# Fitting a nanobody to a Paenibacillus DUF6794 domain

How can a binder grip a surface where oily and aromatic side chains lie among charged ones? Covering the first is rewarding, but covering the second strips away water that polar partners must replace. This is the problem at a mostly helical site on a DUF6794 domain-containing protein from Paenibacillus.

The target sequence: MRLRIDSLGGLIDYIIQNELTEKDKEFIVSIKESELIKLHFGLALYIRNNFELTDITKVPNLLKQYYDYKGIEKNSIGELFLHVDDISYDISIIIWERLRQLKA

The starting nanobody: QVQLVESGGGLVQAGDSLRLSCAASGRTISDYSIGWFRQALGKEREFVAVISWSGGYTYYTDSVKGRFTISRDNAKNTVYLQMNSLKPEDTAVYYCARLVGTRFGFQQDPLAFTYWGQGTQVTVSS

Predicted structure:
């Protein structure tokens, strides 16, 4: 499924509410912080492939909100050259954190 | 249409090194996560290592950590598996494939991969 959600918070909420089954959530929450790399090769990959994050020109507002989240100035060297691997991985970590809080 | 071809296998002695290559033809593999699997005679295909699109993220099965290194050269559309300190237990046919994912957590099931190559034999004698 391909769906464009041009909002960082909106995308995260949509995935938690509409894409993850309870079994998916249990698996994600079970990942230890020392093993978060596992999210890169699962949820982050899914996000890139299904939510238009292989081409960041399609999600300019999401990208702006991501820079704000990371504390990255627009004129920082490398800001315009951030790899979508990093962006989707950070989104997946936010989801992991949110799910842990919801399970509490 | 991506076609992946493994090469670099051979017969070596325990303690030796080999470097396997996974070359892509058709389109670039620069936006693909690529993994290596191996299958010993009479056993199921098992995950070995995976590398991200950028090359900045890697993951290895426990039995090869510290001995194997996965890397990529996107200009050559090629992913490498450097295998050091080889053991007889590493004897297998080695396959590379593209990770497409079937679940939201870590994907080490062969069903999460596509574009499987034909494999290259690695034999490690004692």
């Amino acid at each position: 499924m391909r769906l464009r959600i041009d909002s960082l918070g909106g995308l995260i909420d949509y995935i938690i509410q509409n894409e993850l089954t309870e079994k998916d959530k249990e698996f994600i929450v079970s990942i230890k912080e020392s093993e978060l790399i596992k999210l890169h090769f699962g949820l982050a990959l899914y996000i890139r492939n299904n939510f238009e994050l292989t081409d960041i020109t399609k999600v300019p507002n999401l990208l702006k909100q991501y820079y704000d989240y990371k504390g990255i100035e627009k004129n920082s060297i490398g800001e315009l050259f951030l790899h979508v691997d990093d962006i989707s991985y950070d989104i997946s970590i936010i989801i992991w954190e949110r799910l842990r809080q919801l399970k509490a | 249409q991506v076609q992946l071809v493994e090469s670099g296998g051979g017969l070596v002695q325990a303690g030796d090194s080999l470097r396997l290559s996974c070359a892509a033809s058709g389109r670039t593999i620069s936006d693909y996560s690529i993994g290596w699997f191996r299958q010993a005679l009479g056993k199921e295909r098992e995950f070995v290592a995976v590398i991200s699109w950028s090359g900045g993220y890697t993951y290895y099965t426990d039995s090869v950590k510290g001995r194997f290194t996965i890397s990529r050269d996107n200009a050559k559309n090629t992913v490498y598996l450097q295998m050091n300190s080889l053991k007889p237990e590493d004897t297998a046919v080695y396959y590379c494939a593209r990770l497409v994912g079937t679940r939201f957590g870590f994907q080490q099931d062969p069903l999460a991969f596509t574009y499987w190559g034909q494999g290259t034999q690695v034999t490690v004698s004692s």

Structures and outcomes alike are computed rather than measured, so the predicted binding effects may be mistaken. Numbering runs sequentially along each chain, not by an antibody scheme.

The binder's CDR2 loop faces the target's F41 and D85, while CDR3 stretches from F41 toward L20 and Y46. Every candidate mutates the binder and is compared with the parent, the best design so far.

## T102→D

True or false: T102→D would boost the binder's predicted affinity?

False; it goes down. CDR3's T102 has no steady target contact, and aspartate only grazes the target's Y46. Meanwhile, CDR2's S52 and W53 lose their hydrogen bonds to the target's D85, and S54 stops packing there. These losses may explain the drop, though their link to position 102 is unclear. The parent stays.

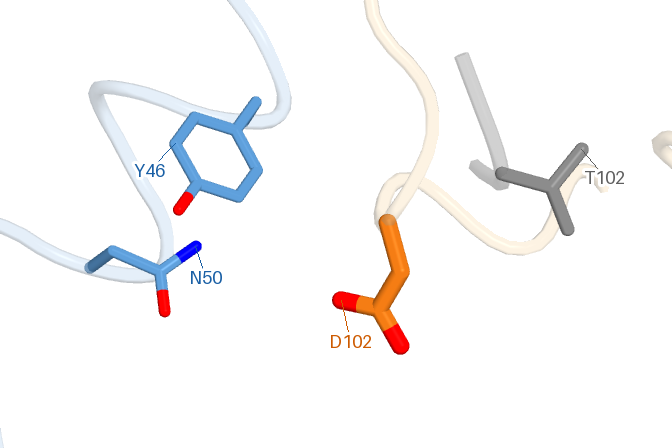
T102→D near the target's Y46 and N50, with the old side chain gray, the new one orange and target residues blue. Here and below, any dashes link polar atoms that lie close in one sampled model; the text follows the consensus of the predictions, so the two can differ.

## W53→E

Does W53→E improve predicted binding, or is it a liability?

It improves it. In CDR2, tryptophan lies against the target's H83 and V84. Glutamate instead packs on the target's R48 and forms a salt bridge with it, keeping the backbone hydrogen bond to D85. The charge pairing probably outweighs the lost packing and the nearness of D85's like charge. This candidate becomes the parent.

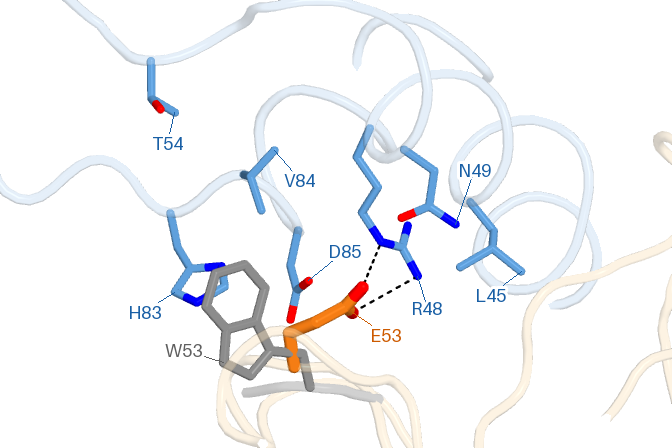
W53→E with the target's R48, H83, V84 and D85.

## E53→L/L99→M

Can you tell me whether modelled binding gets worse or better with E53→L/L99→M?

Much worse, most likely. Leucine touches the target's R48 and H83 but cannot form the salt bridge, and the binder's S33 loses a hydrogen bond to R48. In CDR3, methionine covers the target's F41 and L45 just as L99 does. The missing charge is the likelier culprit, although the mutations are not separated. Neither is kept.

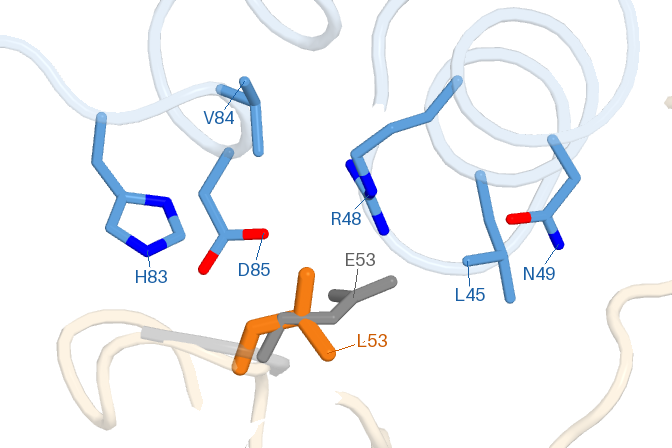
E53→L beside the target's R48, H83 and D85.

## F104→I

Good or bad for predicted binding: F104→I?

Good. At this CDR3 position, isoleucine gives up phenylalanine's contact with the target's E19 but retains L20, D24, L43 and Y46, including the backbone hydrogen bond to L43. The binder's V100 gains a backbone hydrogen bond to the target's N49, though the binder's R103 loses a salt bridge to D24. The smaller hydrophobic side chain may let the loop settle better. It carries forward.

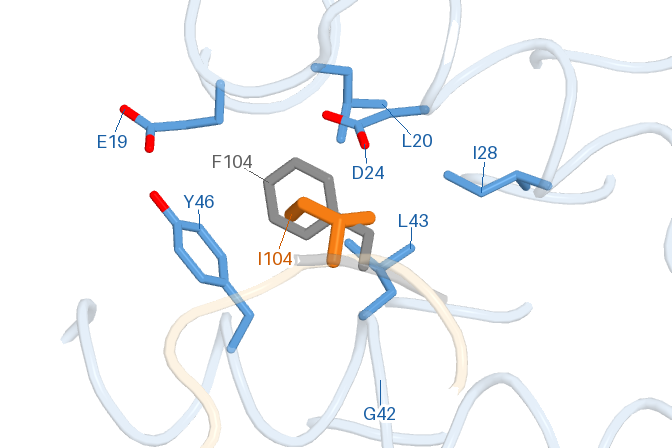
F104→I among the target's E19, L20, D24, L43 and Y46.

## T102→D/G105→V

How would T102→D/G105→V change engagement with the target?

It is predicted to strengthen it. In CDR3, G105 only skims the target, whereas valine packs against the target's F27 ring; the binder's F106 leaves F27 and K38. Position 102 still just brushes the target's Y46. Since T102→D alone hurts an earlier parent, valine is the plausible contributor, but it is never tested alone. Both mutations join the parent.

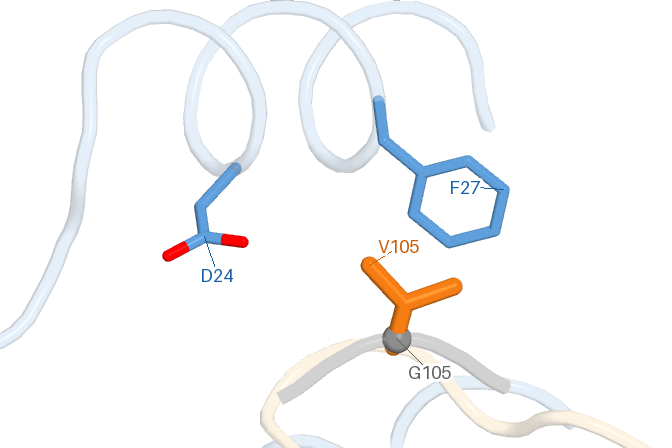
G105→V beside the target's D24 and F27.

## G101→P/L111→S

True or false: with G101→P/L111→S, the binder no longer binds as well as the parent?

False; it is expected to bind about as well. Proline packs on the target's L45 and N49, but CDR3's backbone hydrogen bonds from positions 100 and 101 to N49 disappear. Packing may roughly repay that loss. Position 111 has no steady contact either way. The parent is unchanged.

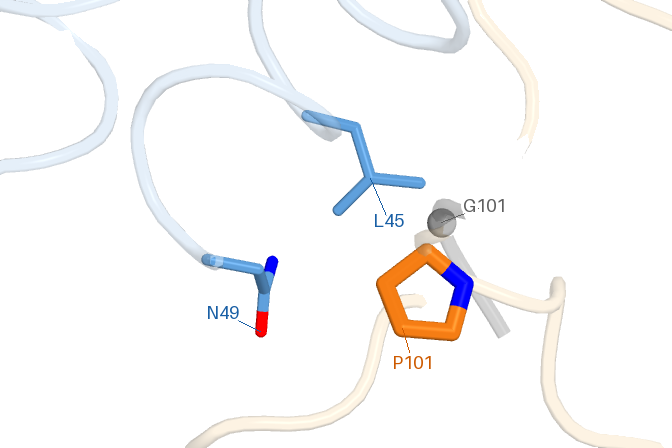
G101→P with the target's L45 and N49.

## S54→R

True or false: S54→R would raise the computed affinity?

False; it falls. Arginine looks like a natural partner for the target's D85, yet no salt bridge forms. Contact with the target's H83 and the backbone bond to D85 remain, but serine's side-chain hydrogen bond goes, as does the binder's E53 backbone bond to D85. This CDR2 turn seems to need a close fit more than an opposite charge. Serine stays.

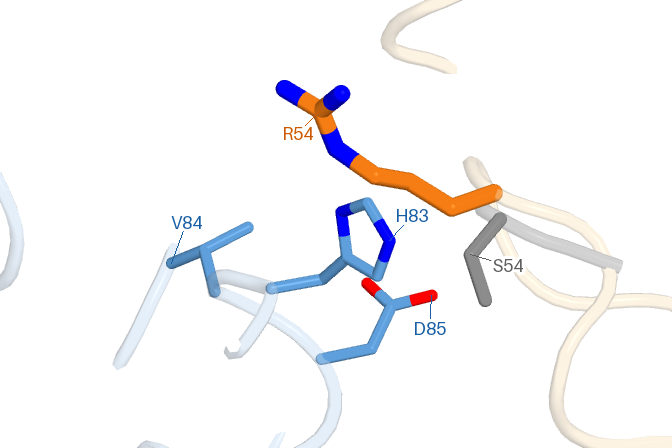
S54→R near the target's H83, V84 and D85.

## Y57→H

Is Y57→H an improvement or a liability?

It is a major liability for predicted binding. CDR2's tyrosine packs against the target's I37, H40, F41, D85, D86 and Y89, and hydrogen-bonds to D86. Histidine retains only I37, H40 and Y89. Its smaller ring apparently cannot span the hydrophobic patch and reach the acid, so tyrosine remains.

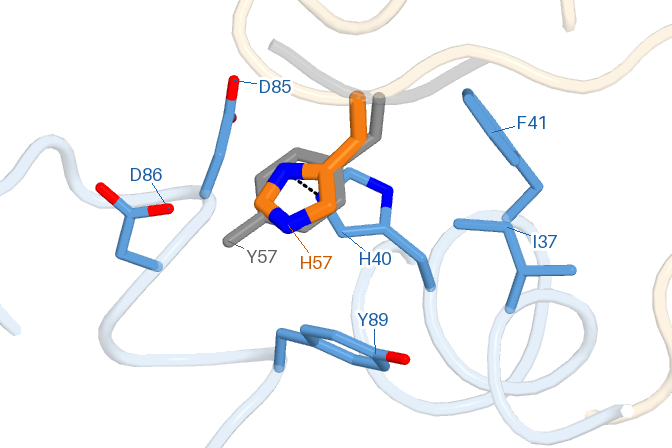
Y57→H amid the target's I37, H40, F41, D86 and Y89.

## F106→I

Does modelled binding get worse or better with F106→I?

Worse, most likely. CDR3's phenylalanine rests on the target's F41, while isoleucine finds no steady contact. Hydrophobicity alone seems insufficient here, perhaps because the shorter, branched side chain lacks the ring's reach. The parent keeps F106.

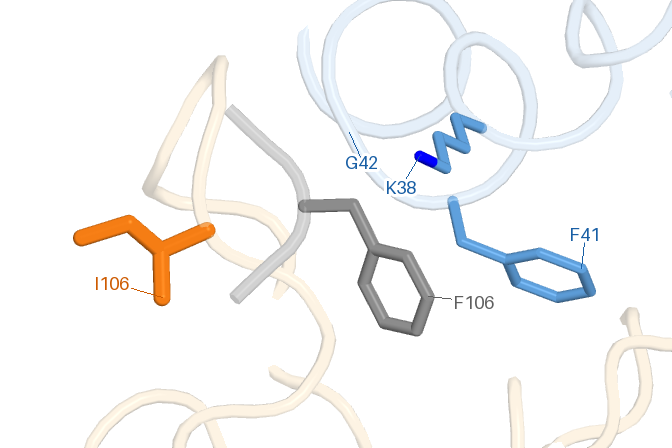
F106→I near the target's K38, F41 and G42.

## E53→N/R103→L

Good or bad for binding: E53→N/R103→L?

Very bad, the prediction says. Asparagine preserves the backbone bond to the target's D85 but loses both packing and salt bridge with R48. CDR3's position 103 only grazes the target's G42, L43 and Y46, before and after. The result again suggests that position 53 needs its charge, though R103→L may share the blame. Both are dropped.

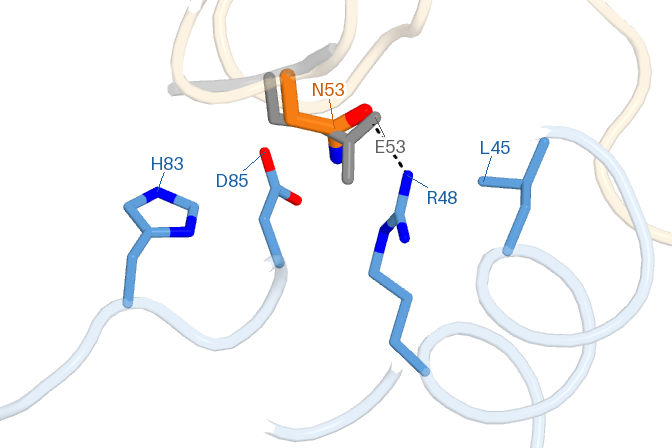
E53→N with the target's R48, H83 and D85.

## S52→M/Y57→T

What would S52→M/Y57→T do to engagement with the target?

It is predicted to weaken it severely. In the parent's CDR2, S52 packs on the target's H40 and F41 and hydrogen-bonds to D85, while Y57 reaches D86. Methionine lacks serine's hydroxyl, and threonine lacks tyrosine's ring. The candidate has no reliable bound arrangement, so its contacts cannot be read or the blame divided. The parent stands.

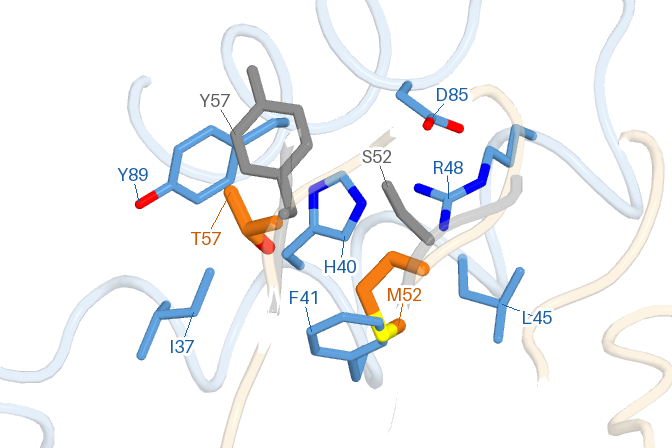
S52→M/Y57→T laid onto the parent's pose, near the target's H40, F41, D85 and Y89.

## S54→T

True or false: with S54→T, the binder falls short of the parent?

True, it is expected to bind less well. Threonine keeps serine's hydrogen bonds to the target's D85 and even adds packing there. Yet the binder's E53 loses its backbone bond to D85, as it does with S54→R. Even an extra methyl group may crowd this turn. Serine is retained.

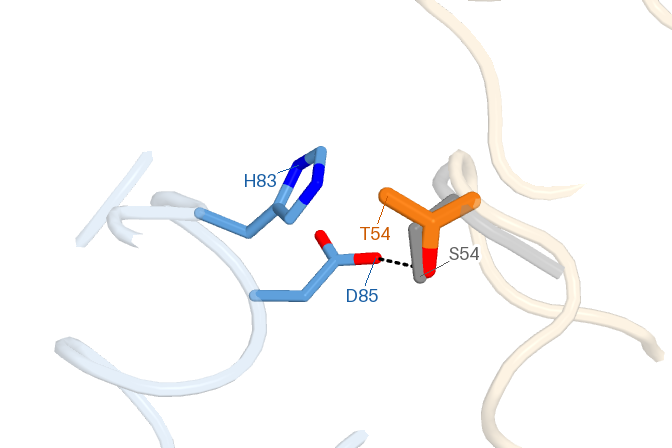
S54→T beside the target's H83 and D85.

## Y57→M/I104→N

True or false: Y57→M/I104→N would boost predicted affinity?

False; it drops sharply. Methionine removes the ring and hydroxyl that meet the target's F41 and D86, while asparagine puts a polar group where isoleucine meets the target's L20 and L43. Either could be costly, but the candidate's placement is too uncertain to reveal new contacts. Neither mutation carries forward.

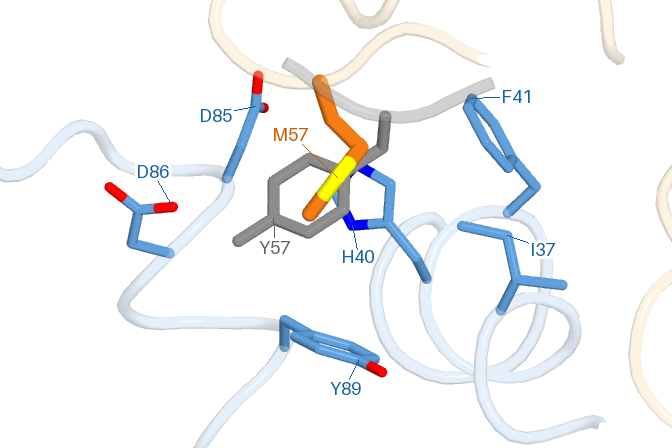
Y57→M with the target's I37, H40, F41, D86 and Y89.

## T58→W

Does T58→W help binding, or is it a liability?

Neither; it is predicted to be about neutral. Both side chains make only glancing contact with the target's I37 and F41. This CDR2 position probably offers a large ring little to cover. The parent keeps threonine.

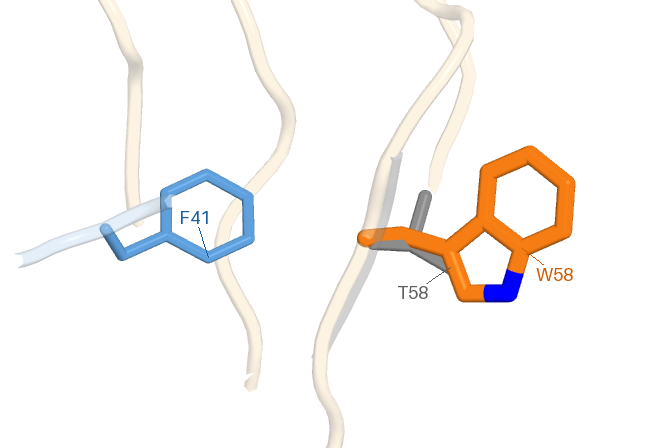
T58→W near the target's F41.

## V50→Y

Can you tell me whether V50→Y makes modelled binding worse or better?

Far worse, most likely. Like valine, tyrosine packs on the target's F41, and it adds a hydrogen bond to H40. However, its CDR2 neighbors S52 and Y57 lose F41, and CDR3 shifts, with I104 trading the target's L20 for E19. The bulk appears to disrupt the surrounding fit. Valine stays.

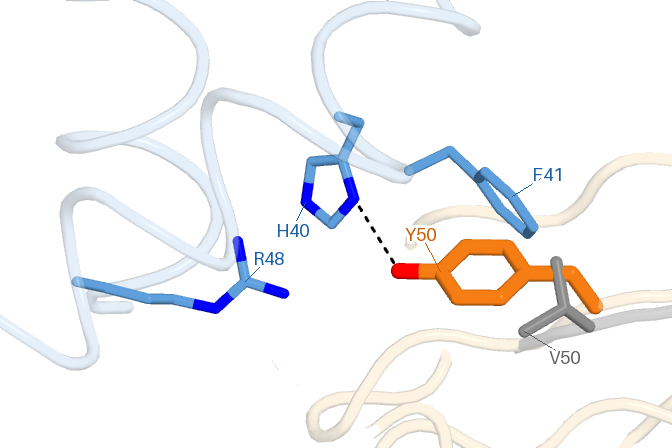
V50→Y with the target's H40, F41 and R48.

## L99→R

Good or bad for predicted binding: L99→R?

Very bad. Leucine packs on the target's F41 and L45. Arginine keeps L45 but exchanges F41 packing for a hydrogen bond to its backbone, and the binder's V100 and G101 lose their backbone bonds to the target's N49. A long, charged side chain probably suits this oily spot poorly. Leucine remains.

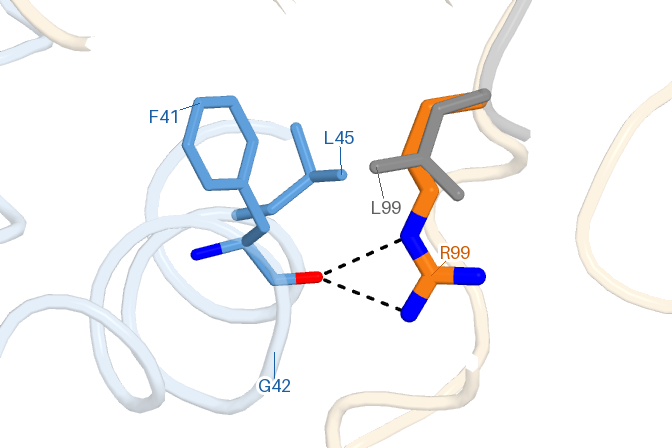
L99→R beside the target's F41, G42 and L45.

## S54→K/F106→Q

How would S54→K/F106→Q affect engagement with the target?

It is expected to weaken it greatly. Lysine still touches the target's H83, but positions 53 and 54 lose their hydrogen bonds to D85. Glutamine merely brushes the target's F41, where phenylalanine packs. Both losses echo earlier single mutations and may add together. The parent is kept.

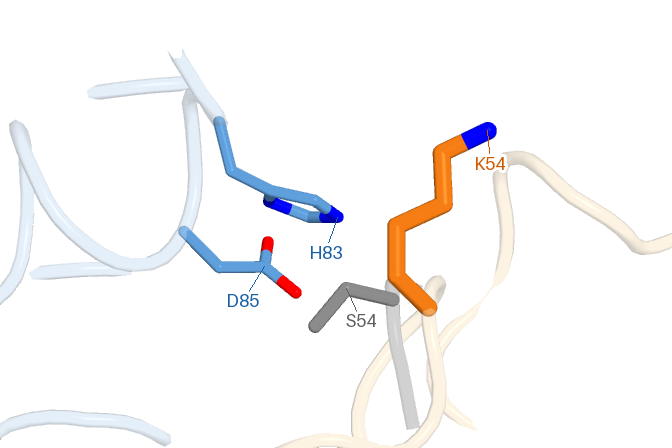
S54→K near the target's H83 and D85.

## What does this target want from a binder?

The best design carries W53→E/T102→D/F104→I/G105→V. Its modelled interface is confident, and its predicted binding is far better than the starting nanobody's.

The final sequence: QVQLVESGGGLVQAGDSLRLSCAASGRTISDYSIGWFRQALGKEREFVAVISESGGYTYYTDSVKGRFTISRDNAKNTVYLQMNSLKPEDTAVYYCARLVGDRIVFQQDPLAFTYWGQGTQVTVSS

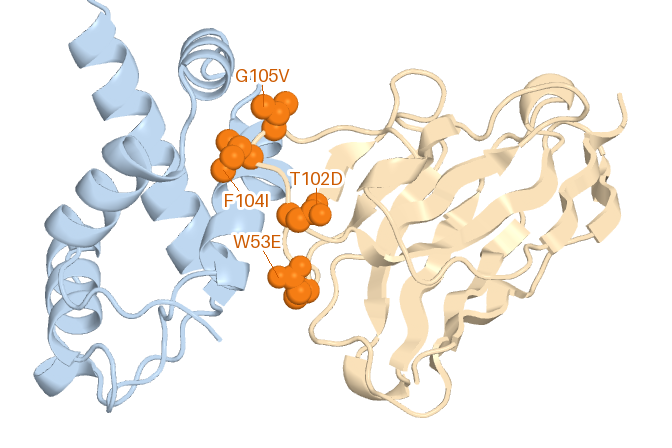
The whole final complex, target pale blue and binder pale orange, with side chains that differ from the start as orange spheres.

The predictions favor a close hydrophobic fit around the target's F41, supplied by the binder's V50, Y57, Y59, L99 and F106. That means a compact side chain at 50, an uncharged, oily one at 99, an aromatic ring at 106, and tyrosine at 57, whose hydroxyl reaches the target's D86.

On the polar side, they favor glutamate at binder position 53 opposite the target's R48, flanked by small serines that hydrogen-bond to D85. In CDR3, they favor isoleucine at 104 against the target's L20, L43 and Y46, and probably valine at 105 against F27. Binder positions 58 and 111 appear tolerant, while D102 has no demonstrated benefit of its own.

The predictions argue against enlarging positions 50 or 54, removing the charge at 53, charging 99, or giving up the rings at 57 and 106. A new hydrogen bond seems a poor bargain here when it displaces the contacts around it.